User: The target is an Rv3235 family protein from Williamsia, possibly just one domain of it, and the binder is a nanobody. What is the site like?

Target sequence: MPDGVDLEMRQFAIGAIKLVLEVMNRRRPVTQLSAVAIPHIADQFRTLLSTGSDRGGPPAALLRLHTQSIRPDVAEITVVYGRGHRVFAMGARVERRRVVMRAAEPGGARRRTQRCLLTAVTVG

Starting nanobody: QVQLQESGGGLVQAGGSLRLSCAASGRIGFILKTGWYRQAPGKERELVATINFGDFKKYADSVRGRFTIARDNAKNTVYLQMNSLNPEDTAVYYCNAEIRDDDTLEDYDYWGQGTQVTVSS

Co-folded model of the target and the binder:
Amino acid sequence: MPDGVDLEMRQFAIGAIKLVLEVMNRRRPVTQLSAVAIPHIADQFRTLLSTGSDRGGPPAALLRLHTQSIRPDVAEITVVYGRGHRVFAMGARVERRRVVMRAAEPGGARRRTQRCLLTAVTVG
Amino acid sequence: QVQLQESGGGLVQAGGSLRLSCAASGRIGFILKTGWYRQAPGKERELVATINFGDFKKYADSVRGRFTIARDNAKNTVYLQMNSLNPEDTAVYYCNAEIRDDDTLEDYDYWGQGTQVTVSS
Repeated sequence: MPDGVDLEMRQFAIGAIKLVLEVMNRRRPVTQLSAVAIPHIADQFRTLLSTGSDRGGPPAALLRLHTQSIRPDVAEITVVYGRGHRVFAMGARVERRRVVMRAAEPGGARRRTQRCLLTAVTVG
Repeated sequence: QVQLQESGGGLVQAGGSLRLSCAASGRIGFILKTGWYRQAPGKERELVATINFGDFKKYADSVRGRFTIARDNAKNTVYLQMNSLNPEDTAVYYCNAEIRDDDTLEDYDYWGQGTQVTVSS
């Protein structure tokens, strides 16, 4: 892995960033950020989108994405995206974390699993 | 709230193929990851194949190249195509889905009842 990031984290990063861009384009509800990010990120985007300053402009489209490992379970993401002919940057951090799943049936055992999550996003 | 129903199991000769289906029904939230696990007699349940919301697929080493996972989001169904089956694939196959409830925003772990796959020599 030339950037030190395993295939799982890289594919998560691509999928998660595409989901973020869809939310920025208002083609996906902000609540779906909870699937890929810690709760504070959804709050951040809820505030960002409430301004409405980007309504009617060209949609955000992914141009380039780079990943770089910081630690075995932590990577930074550098994103370049475009709106029409304008180019913008986004930074993010992904962490592989242990999470606990609730059992669906009453009295069922909880299950621990590892899941990648965005833990920081900075929109330029 | 969510029910998972497997189908497509059965008895097949070595070298044969089967296609498992798992249909999710009920009030389905956001599916984070779904897939298949199996448990042979006297063994622990093991991952066979999973697919997450971003189309990342993961396979156990023992099935890579022979099994293919796919999903149909319109039907809330995940499939496992199993080719070149051998007797070591004999197990109960369980469908699993990790789903976020749209209302509570809690993550739930759903399992099907299992479907038997038996591969004879």

Model: The target offers a helical surface, including F12, L19, S34 and A35, and a strand-and-loop region containing M101 through A104 and R115. Every structure and every effect on binding described here is predicted by computation, not measured. Numbering is sequential along each chain, without an antibody scheme, and residues belong to the nanobody unless marked as the target's.

User: What do T34->M, D55->G and D109->P do to the starting design?

Model: Predicted affinity decreases, so the starting design remains the current lead. T34 and D55 have no stable contacts, but D109 in CDR3 rests against target M101, forms backbone hydrogen bonds with target R102 and A104, and makes a salt bridge to target R111. The variant cannot be placed reliably, leaving the cause open.

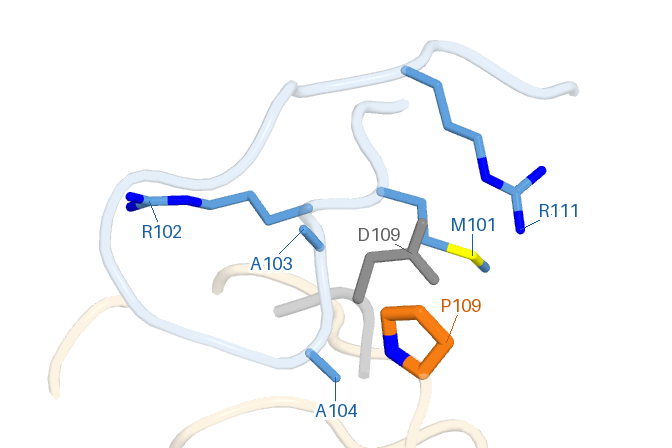
D109->P is shown near target M101 through A104 and R111, with the old side chain gray, the new one orange and target residues blue. Here and below, any dashes link polar atoms that lie close in one sampled model; the discussion ignores those that don't recur across predictions.

User: What about D55->G and D109->P with D102->L?

Model: Predicted affinity increases greatly, and all three mutations enter the current lead. D102 has no lasting partner, whereas L102 lies against target Q32, S34 and A35, plausibly burying nonpolar surface. P109 gives up the aspartate's polar bonds but touches target M101, A103 and A104, while G55 stays unengaged. The contrast with the previous variant could come from adding leucine, keeping T34, or both.

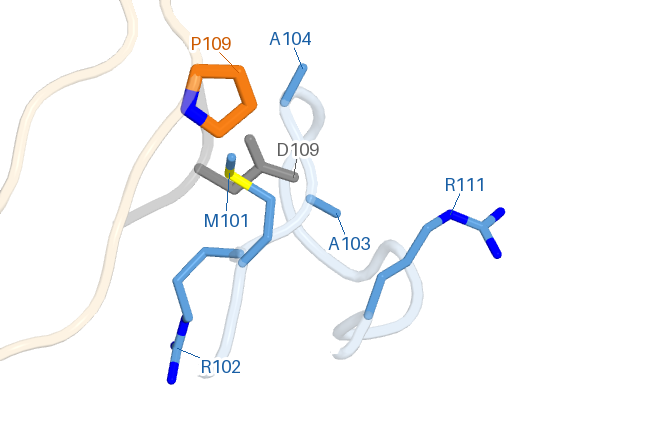
D109->P is shown beside target M101 through A104 and R111.

User: How do F56->L, E98->W and D107->M fare?

Model: The calculation strongly disfavors them. In the current lead, F56 touches target Q11 and I14, while E98 and D107 each contact target M101 and pair with the positive charge of target R115. Replacing both acids may be costly, but there is no trustworthy pose to check that against.

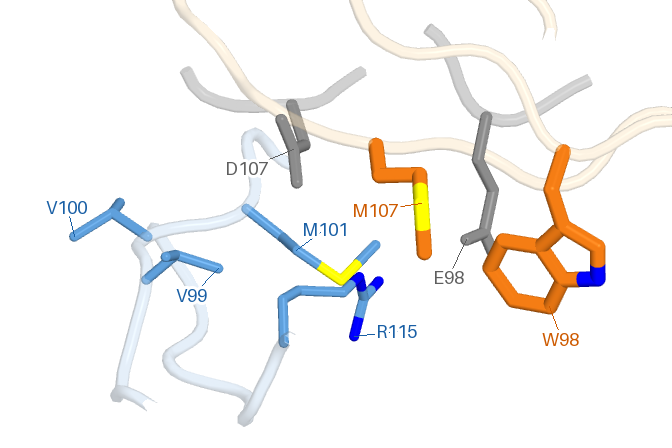
D107->M and E98->W appear with target V99 through M101 and R115.

User: And D107->S alone?

Model: It is predicted to diminish binding sharply. Serine keeps the backbone hydrogen bond to target R102, but loses contact with target M101 and replaces the salt bridge to target R115 with a hydrogen bond. A small neutral side chain probably engages these two residues too little.

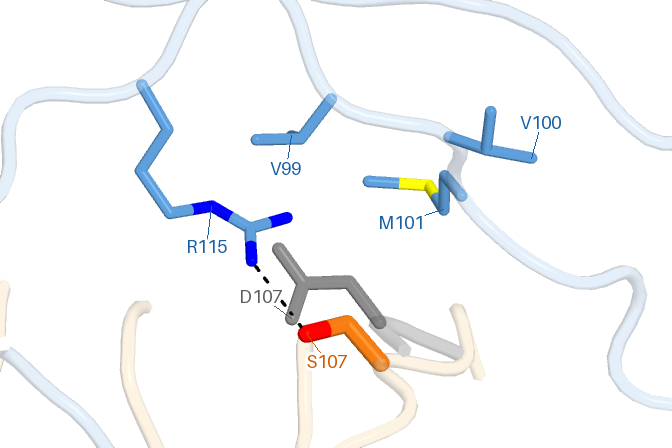
D107->S is drawn with target V99 through M101 and R115.

User: What happens with E98->P?

Model: Predicted affinity decreases steeply. Proline still touches target M101 but cannot form the salt bridge to target R115. Elsewhere, F30 leaves target L19 and R100 loses its hydrogen bond to target A35, so the rigid ring may also disturb how CDR3 sits.

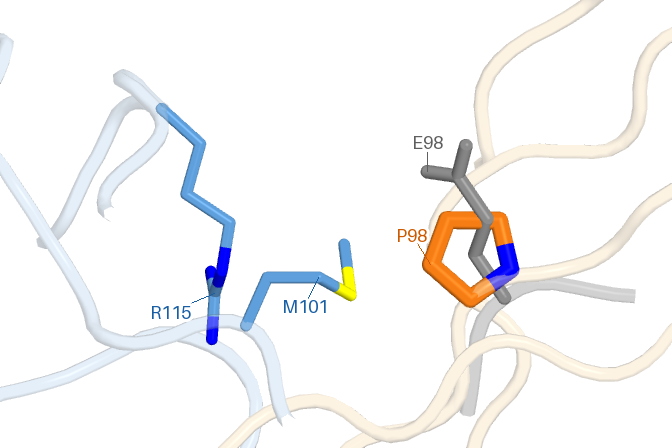
E98->P appears beside target M101 and R115.

User: And D107->P?

Model: This mutation is heavily disfavored by the calculation. Proline only grazes target M101, and both the salt bridge to target R115 and the backbone bond to target R102 disappear. Having neither a charge nor a backbone NH probably makes it a poor partner for this stretch.

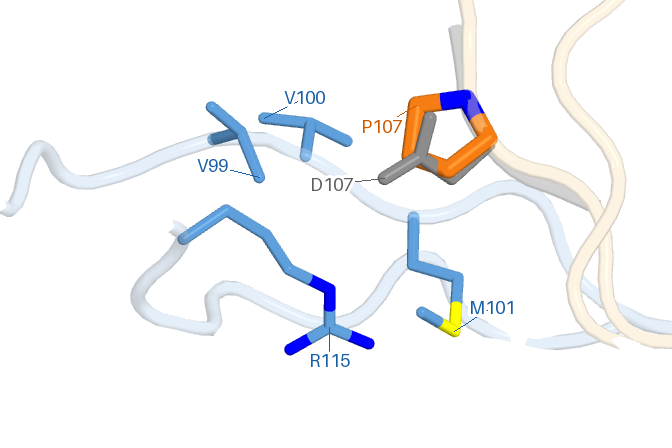
D107->P is shown with target V99 through M101 and R115.

User: What does P109->S do?

Model: It is predicted to boost binding, and S109 joins G55 and L102 in the current lead. Serine keeps contact with target M101 and trades proline's packing against target A103 and A104 for backbone hydrogen bonds to target R102 and A104. Restoring the backbone NH probably helps in this setting. Y110 also gains contact with target A104, and L32 with target R115.

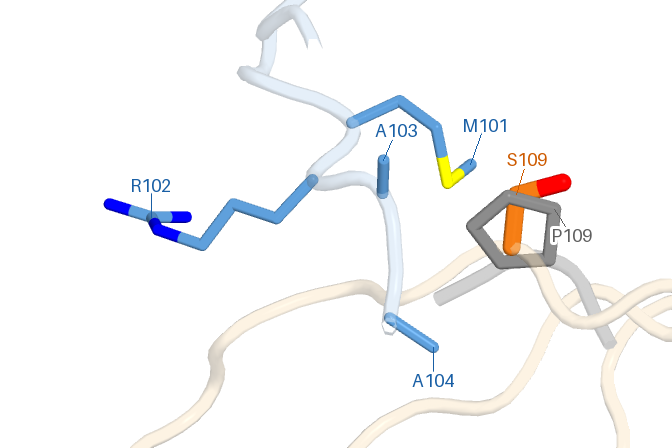
P109->S is drawn alongside target M101 through A104.

User: How about R100->H, T104->V and S109->P?

Model: Predicted affinity is essentially unchanged, so the current lead stands. R100 bonds to the backbone of target S34 and A35 but lies near the like charge of target R115. Histidine avoids that pairing, fits against both helical residues and hydrogen bonds to target S34. However, P109 loses serine's backbone bonds and E98 its salt bridge, so gains and losses may cancel. Position 104 has no stable contact either way.

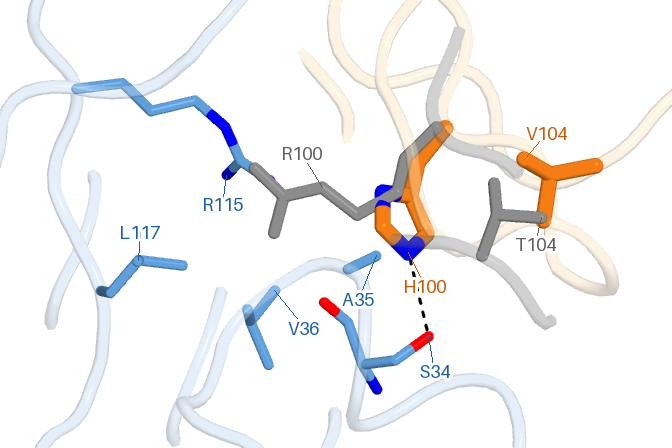
R100->H and T104->V appear with target S34 through V36, R115 and L117.

User: What comes of G54->N, R100->T and Y108->P?

Model: Predicted affinity decreases greatly. In the current lead, G54 just brushes target G15, R100 bonds to target S34 and A35, and Y108 leans on target R102. Asparagine might crowd the helix, or proline distort CDR3, but the variant yields no dependable pose.

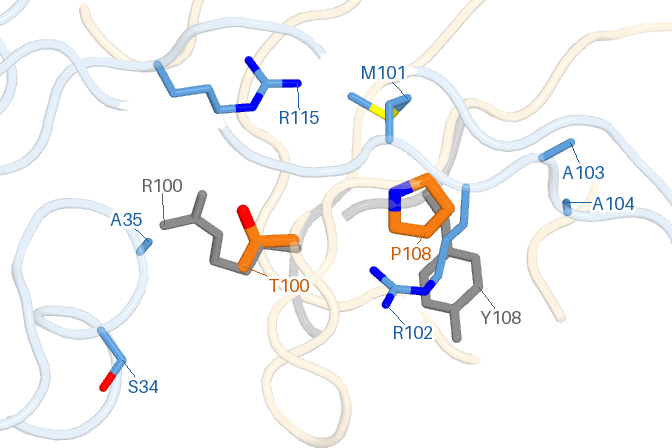
R100->T and Y108->P are overlaid on the earlier design's pose, near target S34, A35, M101 through A104 and R115.

User: And E98->D, D107->F and Y110->W?

Model: Predicted binding stays about level, and the current lead is kept. D98 holds the salt bridge to target R115 but no longer reaches target M101. F107 gives up its salt bridge, keeps the backbone bond and covers target V99, M101 and R115, suggesting that broad packing can stand in for charge. W110 touches target A104, as tyrosine does.

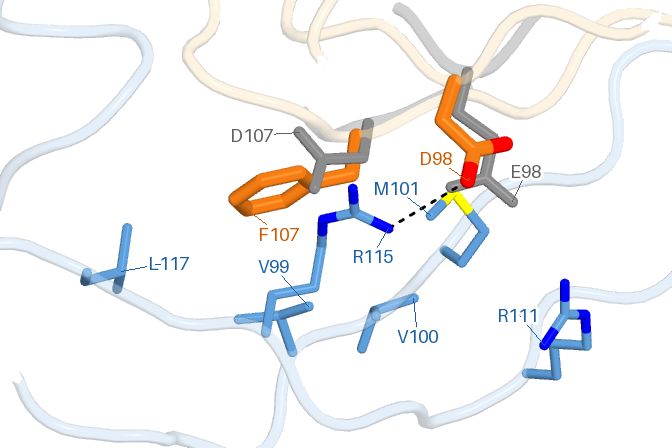
D107->F and E98->D are shown with target V99 through M101, R111 and R115.

User: What about N52->G, Y108->G and Y110->I?

Model: The calculation disfavors this variant. Position 52 loses its faint contact with target Q11, G108 merely skims target M101 and R102, and I110 leaves target A104. Losing the tyrosine rings against target R102 and A104 is a plausible cause, though the glycines may also loosen the loops.

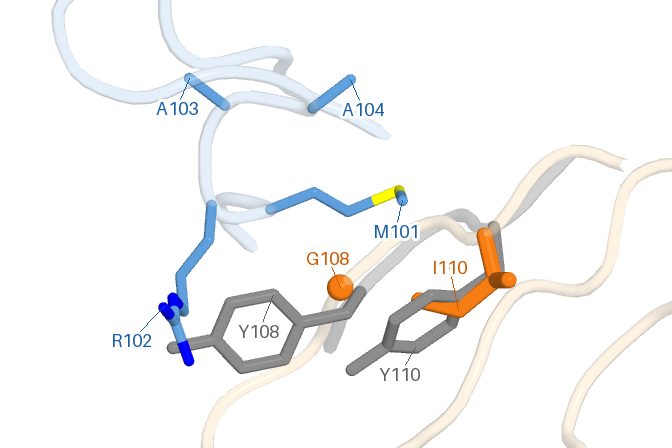
Y108->G and Y110->I appear alongside target M101 through A104.

User: How do F53->H, E98->W and E106->Y compare?

Model: They are predicted to diminish binding severely, and the nanobody shifts position. F53 in CDR2 fills a nonpolar patch of target F12, G15, A16 and V36, of which the more polar histidine reaches only F12 and G15. W98 loses target M101 and R115. Y106 trades packing against target R102 for a bond to its backbone and contact with target M101. The losses at 53 and 98 could both contribute.

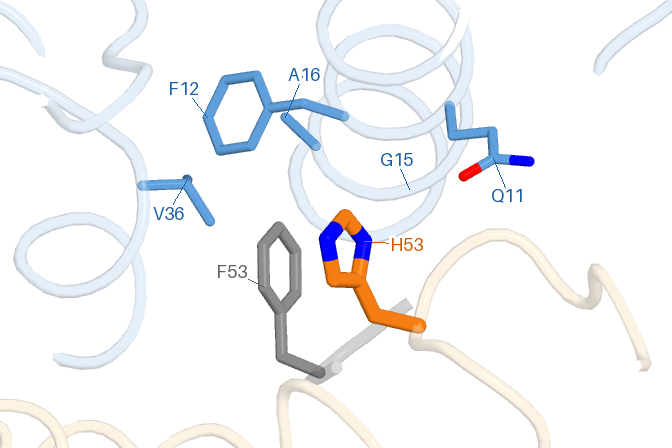
F53->H is drawn with target Q11, F12, G15, A16 and V36.

User: What do K33->R, F56->I and S109->D give?

Model: They give a large decrease in predicted affinity. K33 has no stable contact in the current lead, F56 lies against target Q11 and I14, and S109 pairs with the backbone of target R102 and A104. The variant's placement is too uncertain for contacts to explain the result.

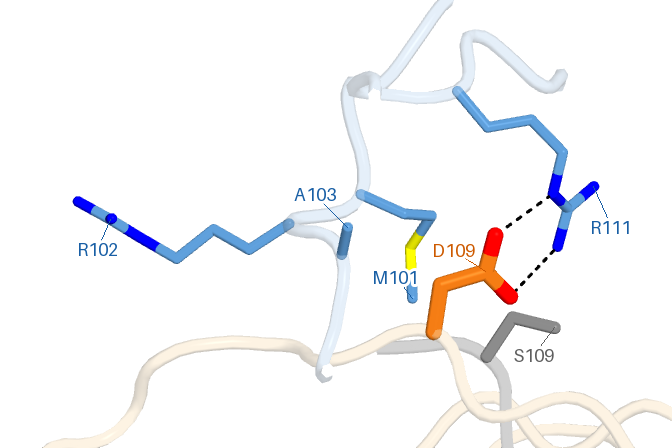
S109->D appears near target M101 through A103 and R111.

User: And F53->W, D107->M and S109->Y?

Model: Predicted affinity decreases. W53 adds target L19 to its patch, M107 exchanges a salt bridge for packing against target V99 and R115, and Y109 keeps the backbone bonds while reaching target A103 and R111. These broader contacts do not explain the decline, although L32 loses target R115 and F56 loses target I14.

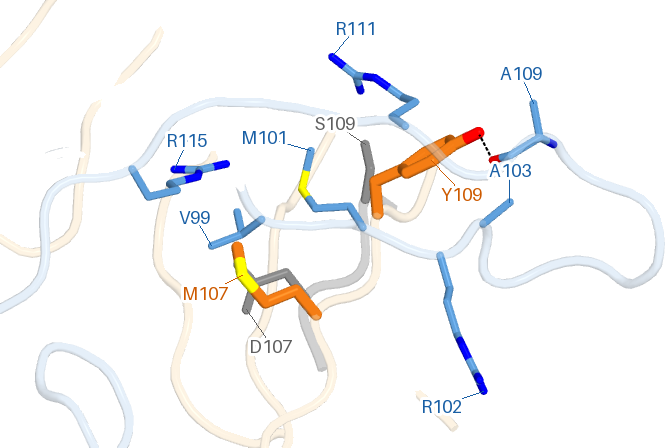
S109->Y and D107->M are shown with target V99, M101 through A103, R111 and R115.

User: What happens with N52->A, R100->H and S109->P?

Model: The calculation favors this variant, which becomes the current lead. A52 drops a marginal contact with target Q11. H100 again settles against target S34 and A35, removing a positive charge near target R115, and P109 exchanges backbone bonds for packing against target A103 and A104. Meanwhile, F56 moves from target Q11 and I14 to L7 and E8, and F30 from target Q32 to V36. The similar variant with T104->V makes no headway, so alanine may help the nanobody resettle, but its effect is not isolated.

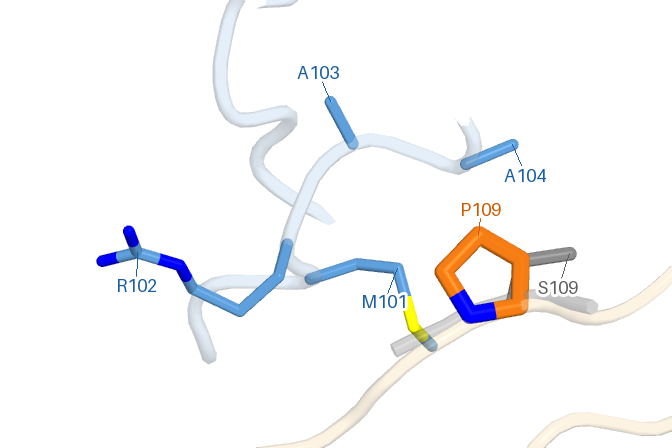
S109->P is drawn beside target M101 through A104.

User: Which design is best overall, and what does this target want?

Model: The best carries N52->A, D55->G, R100->H, D102->L and D109->P, with a confidently modelled interface and far higher predicted affinity than the start.

Its sequence is: QVQLQESGGGLVQAGGSLRLSCAASGRIGFILKTGWYRQAPGKERELVATIAFGGFKKYADSVRGRFTIARDNAKNTVYLQMNSLNPEDTAVYYCNAEIHDLDTLEDYPYWGQGTQVTVSS

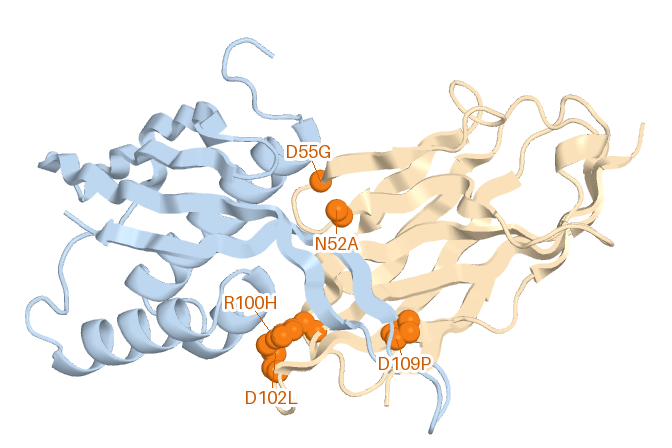
The whole final complex shows the target in pale blue and the nanobody in pale orange, with side chains that differ from the start as orange spheres.

On the helices, the predictions favor designs with nonpolar side chains: F30 against target L19, A35 and V36, F53 in the patch around target F12, F56 by target L7 and E8, and L102 by target Q32. Histidine at 100 adds hydrogen bonds to target S34 without arginine's charge.

Along the strand and loop, they favor an acid at 98 and a residue at 107 that engages target M101 and R115 while bonding to the backbone of target R102. Aspartate does this, and phenylalanine is tolerated in one combination. Y108 and E106 hold target R102. At 109, serine is favored over proline as a lone mutation, yet proline appears in the best combination.

The clearest things to avoid are proline at 98 or 107 and serine at 107. Variants replacing F53, F56 or Y108 are also disfavored, though always with other mutations present, and added bulk does not guarantee higher predicted affinity.